Antibody Fv variants against a bacterial PTS EIIB type-2 domain-containing protein

A helical threonine, lying just before a short glycine-valine-glycine loop, was the most distinctive residue of the site on the target, a bacterial PTS EIIB type-2 domain-containing protein. All structures were computed, and every statement about binding is a prediction drawn from them rather than a measurement.

Target sequence: MKRIYVACGSGVATSQTVASKIGSMCEDEGLDVAVEAVDIKSLESIIDQCDIYVSIVSSGANNWNVPTISGIPFLTGVGMDEEFAKLKELLKS

Starting Fv: VH: QVQLVQSGAEVKKPGASVKVSCKASGYIFTSGAINWMRQAPGQGLEWMGWIIVIIEDTTYADKFQGRVTFTLDTSISTAYMELSRLRSDDTAVYYCARNNILDQPEVVDKWGQGTLVTVSS VL: DVVMTQSPLSLPVTLGQPASISCRSSQSLLDSEGKNNLHWYLQKPGQSPQLLIYLGSNRAWGVPDRFSGSGSGTDFTLKISRVEAEDVGVYYCMQAYRLPLTFGQGTKLEIK

This is the structural model for those sequences.
């Protein structure tokens, strides 16, 4: 089972919305993952506990040594399938 | 009742900048994204980019990258588009339009009345 | 970028007769949730665009039922069952499947 963390600088509610969407899409495809919204202030101390990070900031250049995708398409619905395909590729590794 | 009210028409010379405002009312401003489109006289619609209000995240269409800036003043529920180094082919009507992220986020459902920007020497 | 192609570009119609506008996309707009990310707008003379049909087939609030949208994937159709004088303007399809958002060229509907 892979662990996915979702964080947003503007609040936990946005990251919970994205985490729920990603979790639902993974469940629909039978993918064995744990998706969790986390506080961005805690991220540095816990980031090495996840396999994939989902960032909800436009300036979310990967500052962590963890595979990273954008959470924004899952919030807006635009480009969602494309970003989910990236997530699925990362889950294969 | 959702409304987007834009600033008035502007006449500019080549090389100048223009800043168009878009004041939102009738909904929770932070629940949406604001798109900017333009339409040259007699031509079709062109997407310039958007700003997602709650996270202040911007995306600019490649054609405008480096010349356009989207900003917000959330205290007055207002979005701004600034286009710099204007050329005569920037003459167009500029529109703001919103998505409601909390409802159907992929649907652009309300448009401002448009702002004519004329660039001439 | 997703290319949106409308036909016809000019559509003269007799009052009271049906009208049909086609929109094709260079790639499928059907997402994994089963939604077609295609919207139709009407721009009446001198006005801003207004939403008519969203997600392929849903009428926006206040839009008369003589307007209908159909199609899926890459082929979409907007129909007006009986054209009225107030329907004059330019019709645009727009895709929201992926960025950048892109529009068809527009179809100008006129009363002949």
């Amino acid at each position: 089972m892979k662990r996915i963390y979702v964080a947003c600088g503007s609040g936990v509610a946005t990251s919970q919305t994205v985490a729920s969407k990603i979790g639902s899409m993974c469940e629909d495809e039978g993918l064995d993952v744990a998706v969790e919204a986390v506080d961005i202030k805690s991220l540095e101390s816990i980031i090495d506990q996840c396999d994939i990070y989902v960032s909800i900031v436009s300036s979310g250049a990967n500052n962590w040594n963890v595979p990273t995708i954008s959470g924004i398409p899952f919030l807006t619905g635009v480009g969602m399938d494309e970003e989910f395909a990236k997530l699925k590729e990362l889950l294969k590794s | 009742q959702v409304q987007l009210v834009q600033s008035g028409a502007e006449v500019k010379k080549p090389g100048a900048s223009v800043k168009v405002s878009c004041k939102a009312s009738g909904y929770i401003f932070t629940s949406g994204a604001i798109n900017w489109m333009r339409q040259a006289p007699g031509q079709g619609l062109e997407w310039m980019g958007w700003i997602i209000v709650i996270i202040e995240d911007t995306t600019y269409a490649d054609k405008f990258q480096g010349r356009v800036t989207f900003t917000l003043d959330t205290s007055i529920s207002t979005a701004y588009m600034e286009l710099s180094r204007l050329r005569s082919d920037d003459t167009a009507v500029y529109y703001c339009a919103r998505n409601n992220i909390l409802d159907q986020p992929e649907v652009v459902d309300k448009w401002g009345q448009g702002t004519l920007v004329t660039v001439s020497s | 970028d997703v290319v949106m192609t409308q036909s016809p570009l000019s559509l003269p119609v007799t009052l009271g007769q049906p009208a049909s506008i086609s929109c094709r996309s260079s790639q499928s707009l059907l997402d994994s949730e089963g939604k077609n990310n295609l919207h139709w707008y009407l721009q009446k003379p001198g006005q801003s665009p207004q939403l008519l049909i969203y997600l392929g087939s849903n009428r926006a609030w206040g839009v008369p039922d003589r307007f209908s949208g159909s199609g899926s994937g890459t082929d979409f159709t907007l129909k007006i069952s009986r054209v009225e004088a107030e329907d004059v303007g330019v019709y645009y399809c727009m895709q929201a499947y992926r960025l950048p958002l892109t529009f068809g060229q527009g179809t100008k509907l006129e009363i002949k």

Antibody residues carry the prefix H: or L: for the heavy or light chain and are numbered sequentially along each chain. Residues without a prefix belong to the target.

In the starting model, H:Trp50, H:Ile52, H:Ile101 and H:Pro105 surrounded that threonine, Thr76. H:Ile55 rested against Ile56 and Ile72, while H:Trp50 and L:Leu99 met Val78. The light chain supplied most of the polar contacts, including hydrogen bonds to Gly79 and Asp81 and salt bridges to Lys21 and Glu82.

Round 1. H:D57T + L:R98E gave a poorer predicted binder than the starting design. H:Asp57 in CDR-H2 had hydrogen-bonded to Ser58 and touched Ile72, and L:Arg98 in CDR-L3 had formed the salt bridge with Glu82. The variant adopted a different pose, with H:Thr57 against Thr17 and Lys21 and L:Glu98 grazing Val12, Ala13 and Gln16. Placing an acid opposite Glu82 may have disfavored the original arrangement, although the two mutations were not separated.

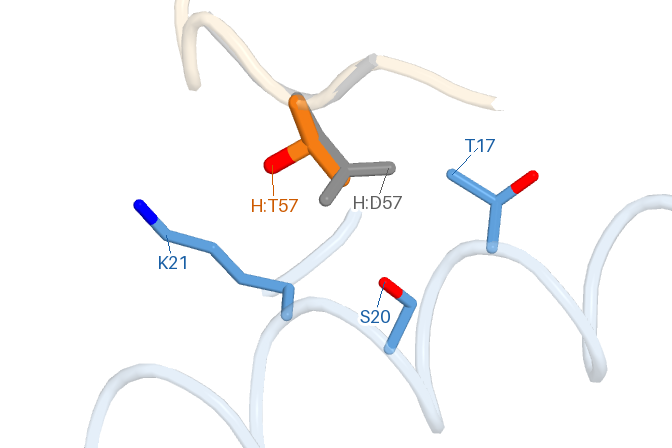
H:D57T near Thr17, Ser20 and Lys21, with the old binder laid onto the new pose, the old side chain gray, the new one orange and target residues blue. Here and below, any dashes link polar atoms that lie close in one sampled model; only those that persist from model to model count as bonds in the text.

Round 2. With H:W50Y + L:Y97L + L:R98K, the Fv was a far poorer predicted binder. H:Trp50 had covered Thr76 and Val78, and L:Tyr97 had bonded to both the Gly79 backbone and Asp81. The variant could not be placed reliably, so its contacts were unknown. Since lysine preserves the charge facing Glu82, replacing one or both aromatic residues was the likelier cause.

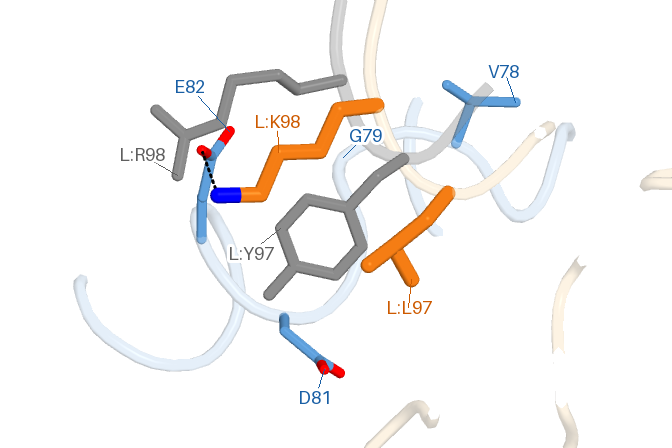
L:Y97L + L:R98K, shown with Val78, Gly79, Asp81 and Glu82.

Round 3. The single mutation L:E33Y in CDR-L1 produced a poorer predicted binder. The glutamate had paired with Lys21 and lain against Met80. Tyrosine leaned on Lys21 and Met25 and hydrogen-bonded to Ser24, giving up both the salt bridge and the Met80 contact. Despite its new partners, the large ring apparently suited this position less well.

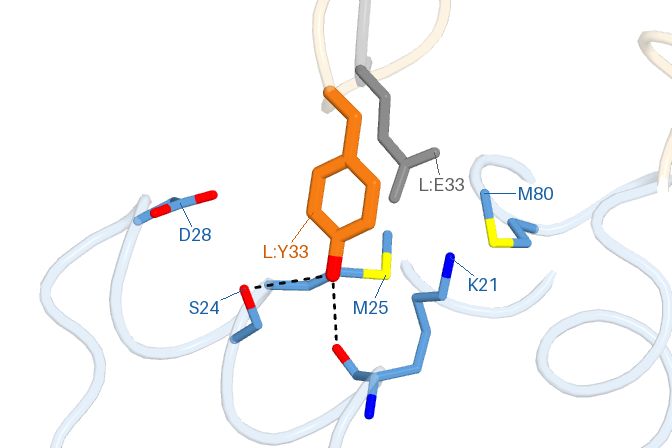
L:E33Y among Lys21, Ser24, Met25, Asp28 and Met80.

Round 4. H:E106S in CDR-H3 made a far better predicted binder and replaced the starting Fv as the best design so far. The glutamate had only brushed Thr76 and Val78, whereas the serine formed a backbone-to-backbone hydrogen bond with Thr76. Such a bond does not use the serine hydroxyl, so the effect was probably indirect. In this sequence context, the smaller residue may have helped the loop settle against the target.

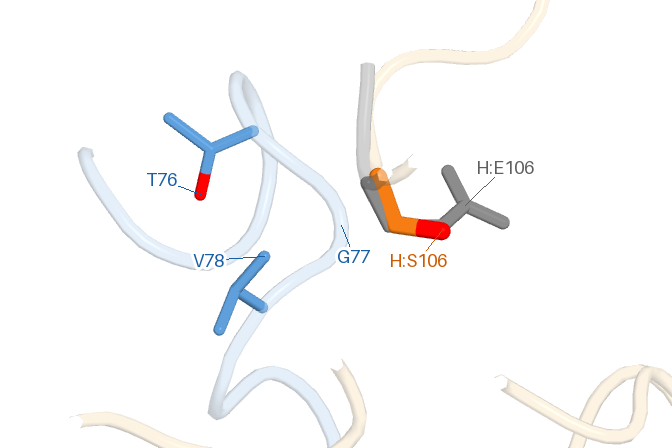
H:E106S beside Thr76, Gly77 and Val78.

Round 5. Adding H:I52N resulted in a far poorer predicted binder than the best design so far. H:Ile52 in CDR-H2 had pressed against Thr76, and with asparagine there no dependable model of the complex emerged. Threonine offers a methyl group as well as a hydroxyl, and a polar amide probably could not replace the nonpolar cover that isoleucine had provided.

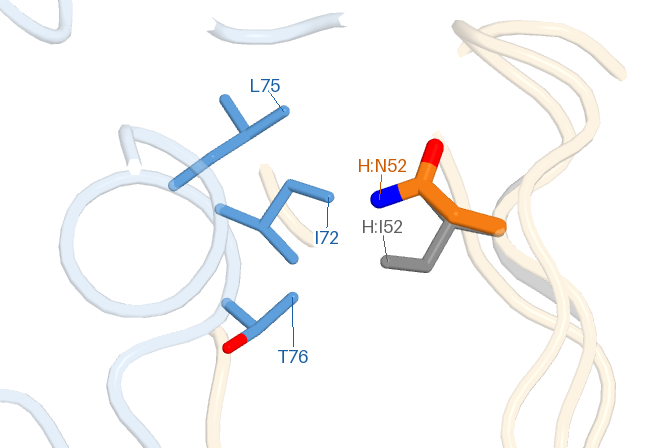
H:I52N, shown with Ile72, Leu75 and Thr76.

Round 6. The pair H:I55L + L:E33Y yielded a poorer predicted binder. H:Leu55 kept the hydrophobic contacts that isoleucine had made with Ile56 and Ile72. L:Tyr33 again lay against Lys21 and Met25, without the salt bridge or the Met80 contact. Given round 3, the tyrosine could account for the decline, leaving the effect of the leucine uncertain.

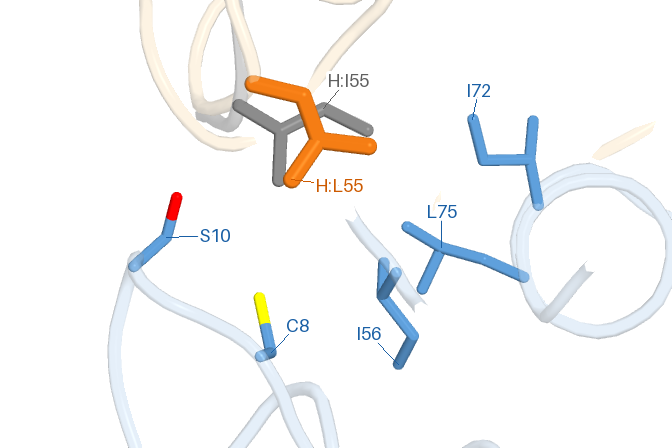
H:I55L near Cys8, Ser10, Ile56, Ile72 and Leu75.

Round 7. H:I101L + H:S106E + L:L101Y was also a poorer predicted binder. H:Leu101 stayed on Leu75, and L:Tyr101 scarcely reached Val78, like the leucine before it, but H:Glu106 lacked the backbone bond to Thr76. Elsewhere, H:Trp50 left Val78, H:Asp57 left Ile72, and L:Tyr97 lost its bond to Gly79. H:Ile54 and H:Leu102 gained contacts with Ser10 and Thr17, respectively, while L:Lys35 came near the like-charged Lys21. These scattered changes suggested a shift of the whole interface that could not be assigned to one mutation.

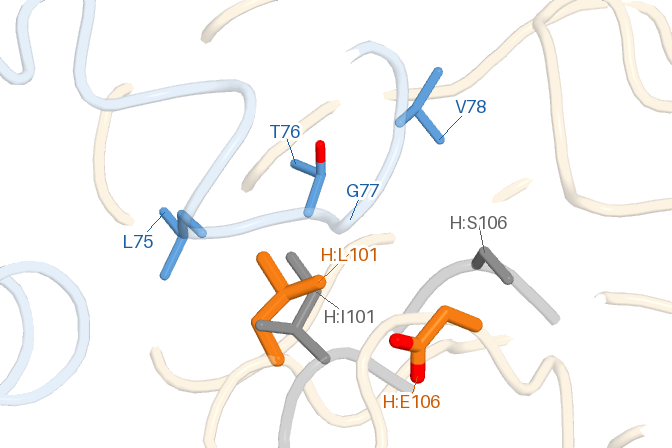
H:I101L + H:S106E alongside Leu75, Thr76, Gly77 and Val78.

Round 8. Changing CDR-L3 by L:R98K + L:L99V + L:L101F led to a poorer predicted binder. L:Lys98 retained the salt bridge to Glu82. The shorter L:Val99 largely withdrew from Val78, and L:Phe101 moved into contact with that residue. The H:Ser106 bond to Thr76 disappeared, as did the packing of L:Glu33 against Lys21 and of L:Tyr97 against Asp81. Redistributing bulk around Val78 may have disturbed how both chains were seated.

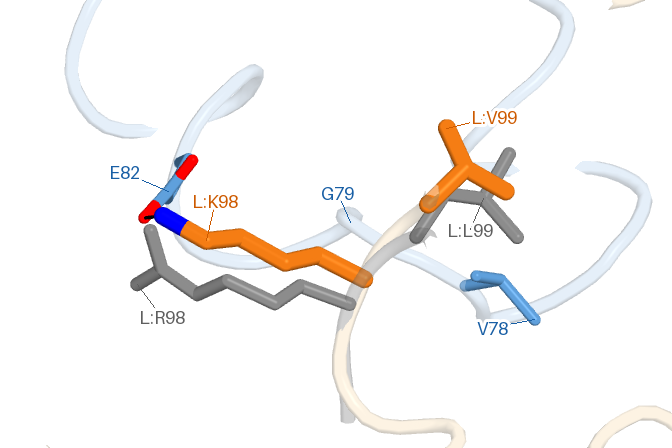
L:R98K + L:L99V near Val78, Gly79 and Glu82.

Round 9. L:D31S left predicted binding about the same and was not kept. This CDR-L1 aspartate had been at the fringe of Met80 and Asp81, and serine only skimmed Asp81. Removing a negative charge near another acid can relieve repulsion, but here the contact was probably too marginal to matter.

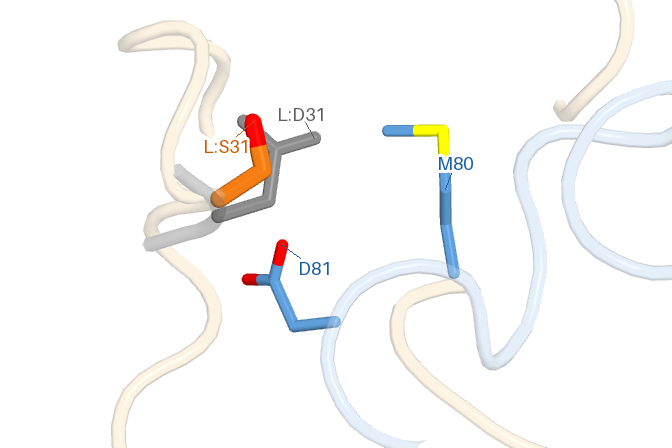
L:D31S beside Met80 and Asp81.

Round 10. H:T58I + L:R98K gave a comparable predicted binder, and the best design so far stood. H:Thr58 had made only glancing contact with Ser58, and isoleucine found no consistent partner. L:Lys98 lost the arginine's packing against Glu82 but preserved the salt bridge, suggesting that the charge was the more useful feature.

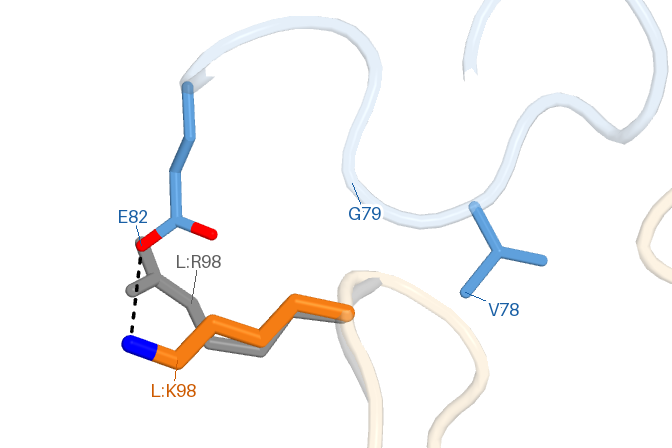
L:R98K, shown with Val78, Gly79 and Glu82.

Round 11. The variant carrying H:I101L + L:S32I was a better predicted binder, and both mutations were carried forward. H:Leu101 reached Leu75 and Thr76, where isoleucine had met only Leu75. In CDR-L1, L:Ile32 gave up the serine's side-chain hydrogen bond to Asp81, kept the backbone one, and settled against Asp81 and Phe84. The added nonpolar contact plausibly outweighed the lost bond, though either mutation could have supplied the gain.

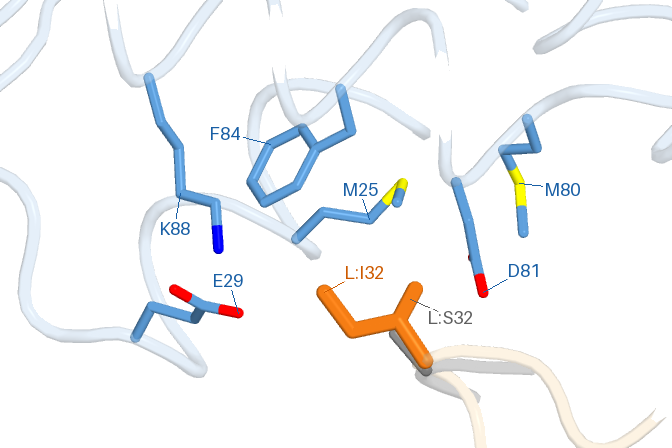
L:S32I among Met25, Glu29, Met80, Asp81, Phe84 and Lys88.

Round 12. After L:E33I, predicted binding was essentially unchanged, so the glutamate was retained. Isoleucine lost the salt bridge to Lys21 but stayed on Met80 and added Met25. Hydrophobic contact with the methionines may have compensated for the missing charge pair. Unlike tyrosine, this compact side chain remained within reach of Met80.

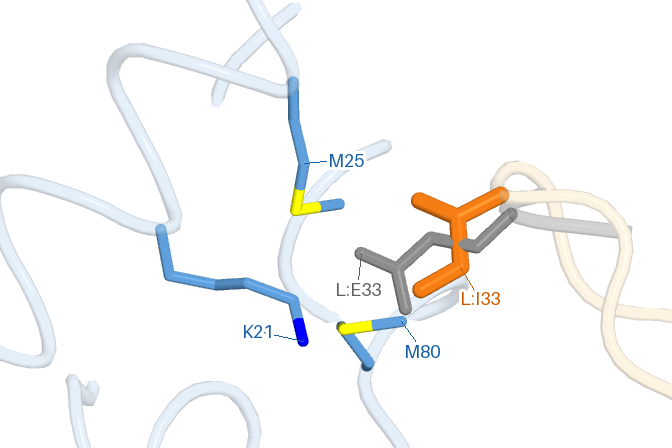
L:E33I near Lys21, Met25 and Met80.

Round 13. H:S106K + L:D31E + L:A96L was neither a better nor a poorer predicted binder and was set aside. H:Lys106 lacked the backbone bond to Thr76 and only grazed the stretch from Leu75 to Gly77. L:Glu31 and L:Leu96 remained peripheral, like the residues they replaced. H:Pro105 left Thr76, and L:Glu33 left Met80 and approached the like-charged Asp28. The contacts did not explain why these losses were tolerated.

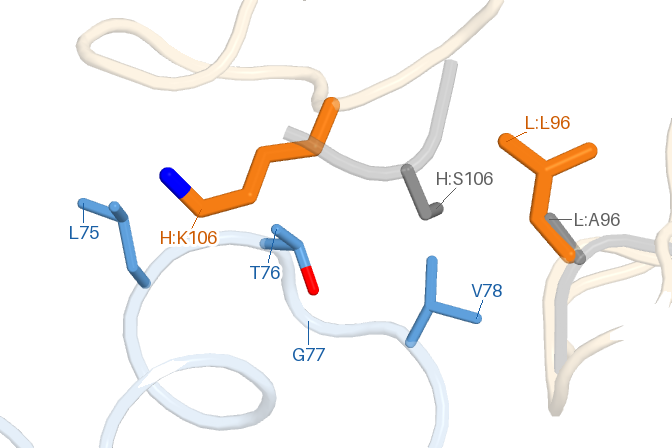
H:S106K + L:A96L alongside Leu75, Thr76, Gly77 and Val78.

Round 14. H:Q104R + H:S106E produced a similar predicted binder, and neither mutation was adopted. Neither H:Gln104 nor H:Arg104 engaged the target steadily. This time H:Glu106 made the backbone bond to Thr76, just as serine had. Serine was therefore not required for that bond, and whether glutamate could form it appeared to depend on the surrounding sequence.

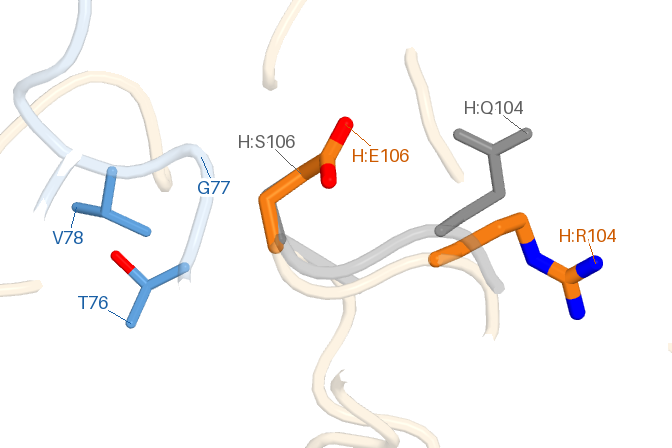
H:Q104R + H:S106E, shown with Thr76, Gly77 and Val78.

Round 15. Together, H:A33I + L:D31S + L:A96S made a better predicted binder, which became the best design so far. H:Ala33 in CDR-H1 had had no stable target contact, whereas the longer isoleucine reached Thr76, from which H:Leu101 withdrew. L:Ser31 stayed at the edge of Asp81, and L:Ser96, like the alanine, only brushed Gly77 and Val78. The new cover on Thr76 was the most plausible explanation, particularly as L:D31S alone had been neutral, but H:A33I was never tested by itself.

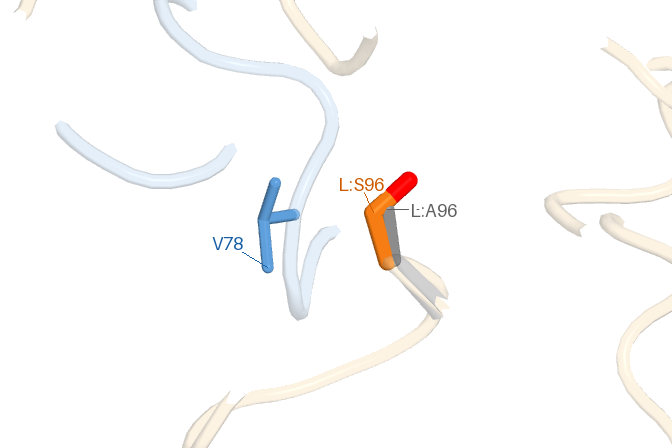
L:A96S beside Val78.

Round 16. On its own, L:R98K gave an equivalent predicted binder, and arginine was kept. Lysine again held the salt bridge to Glu82 without the additional packing. This isolated comparison supported the inference that either basic side chain could serve here.

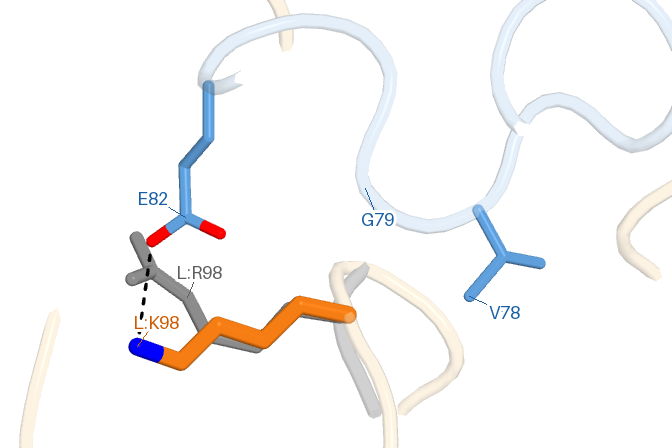
L:R98K near Val78, Gly79 and Glu82.

The best design overall came from round 15 and carried H:A33I + H:I101L + H:E106S + L:D31S + L:S32I + L:A96S. It was a far better predicted binder than the starting Fv, and its interface was modelled with confidence.

Final Fv: VH: QVQLVQSGAEVKKPGASVKVSCKASGYIFTSGIINWMRQAPGQGLEWMGWIIVIIEDTTYADKFQGRVTFTLDTSISTAYMELSRLRSDDTAVYYCARNNLLDQPSVVDKWGQGTLVTVSS VL: DVVMTQSPLSLPVTLGQPASISCRSSQSLLSIEGKNNLHWYLQKPGQSPQLLIYLGSNRAWGVPDRFSGSGSGTDFTLKISRVEAEDVGVYYCMQSYRLPLTFGQGTKLEIK

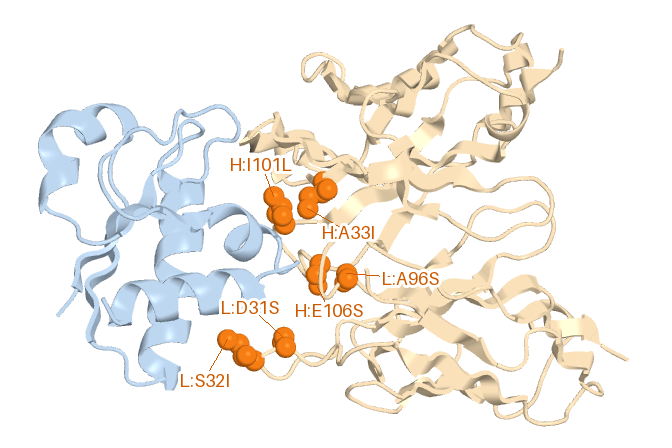
The whole final complex, with the target pale blue, the binder pale orange and side chains that differ from the start as orange spheres.

Taken together, the predictions favored a nonpolar enclosure around Thr76, built from H:Ile33, H:Trp50, H:Ile52 and H:Pro105. H:Ser106 added a backbone bond to the same residue, and serine there gave the clearest single gain, although longer residues were tolerated in later combinations. Aliphatic side chains extended the patch, with H:Leu101 on Leu75, H:Ile55 on Ile56 and Ile72, and L:Leu99 on Val78.

Elsewhere on the light chain, the favored arrangement placed L:Ile32 against Met25, Asp81 and Phe84, kept L:Tyr97 bonded to Gly79 and Asp81, and offered Glu82 either L:Arg98 or L:Lys98. L:Glu33 and L:Ile33 served about equally beside Met80. The predictions argued most directly against a polar amide in place of H:Ile52 and a bulky tyrosine in place of L:Glu33. Less certainly, because the mutations came in groups, they disfavored an acid facing Glu82, replacement of H:Trp50 and L:Tyr97, and reshaping of the side chains around Val78.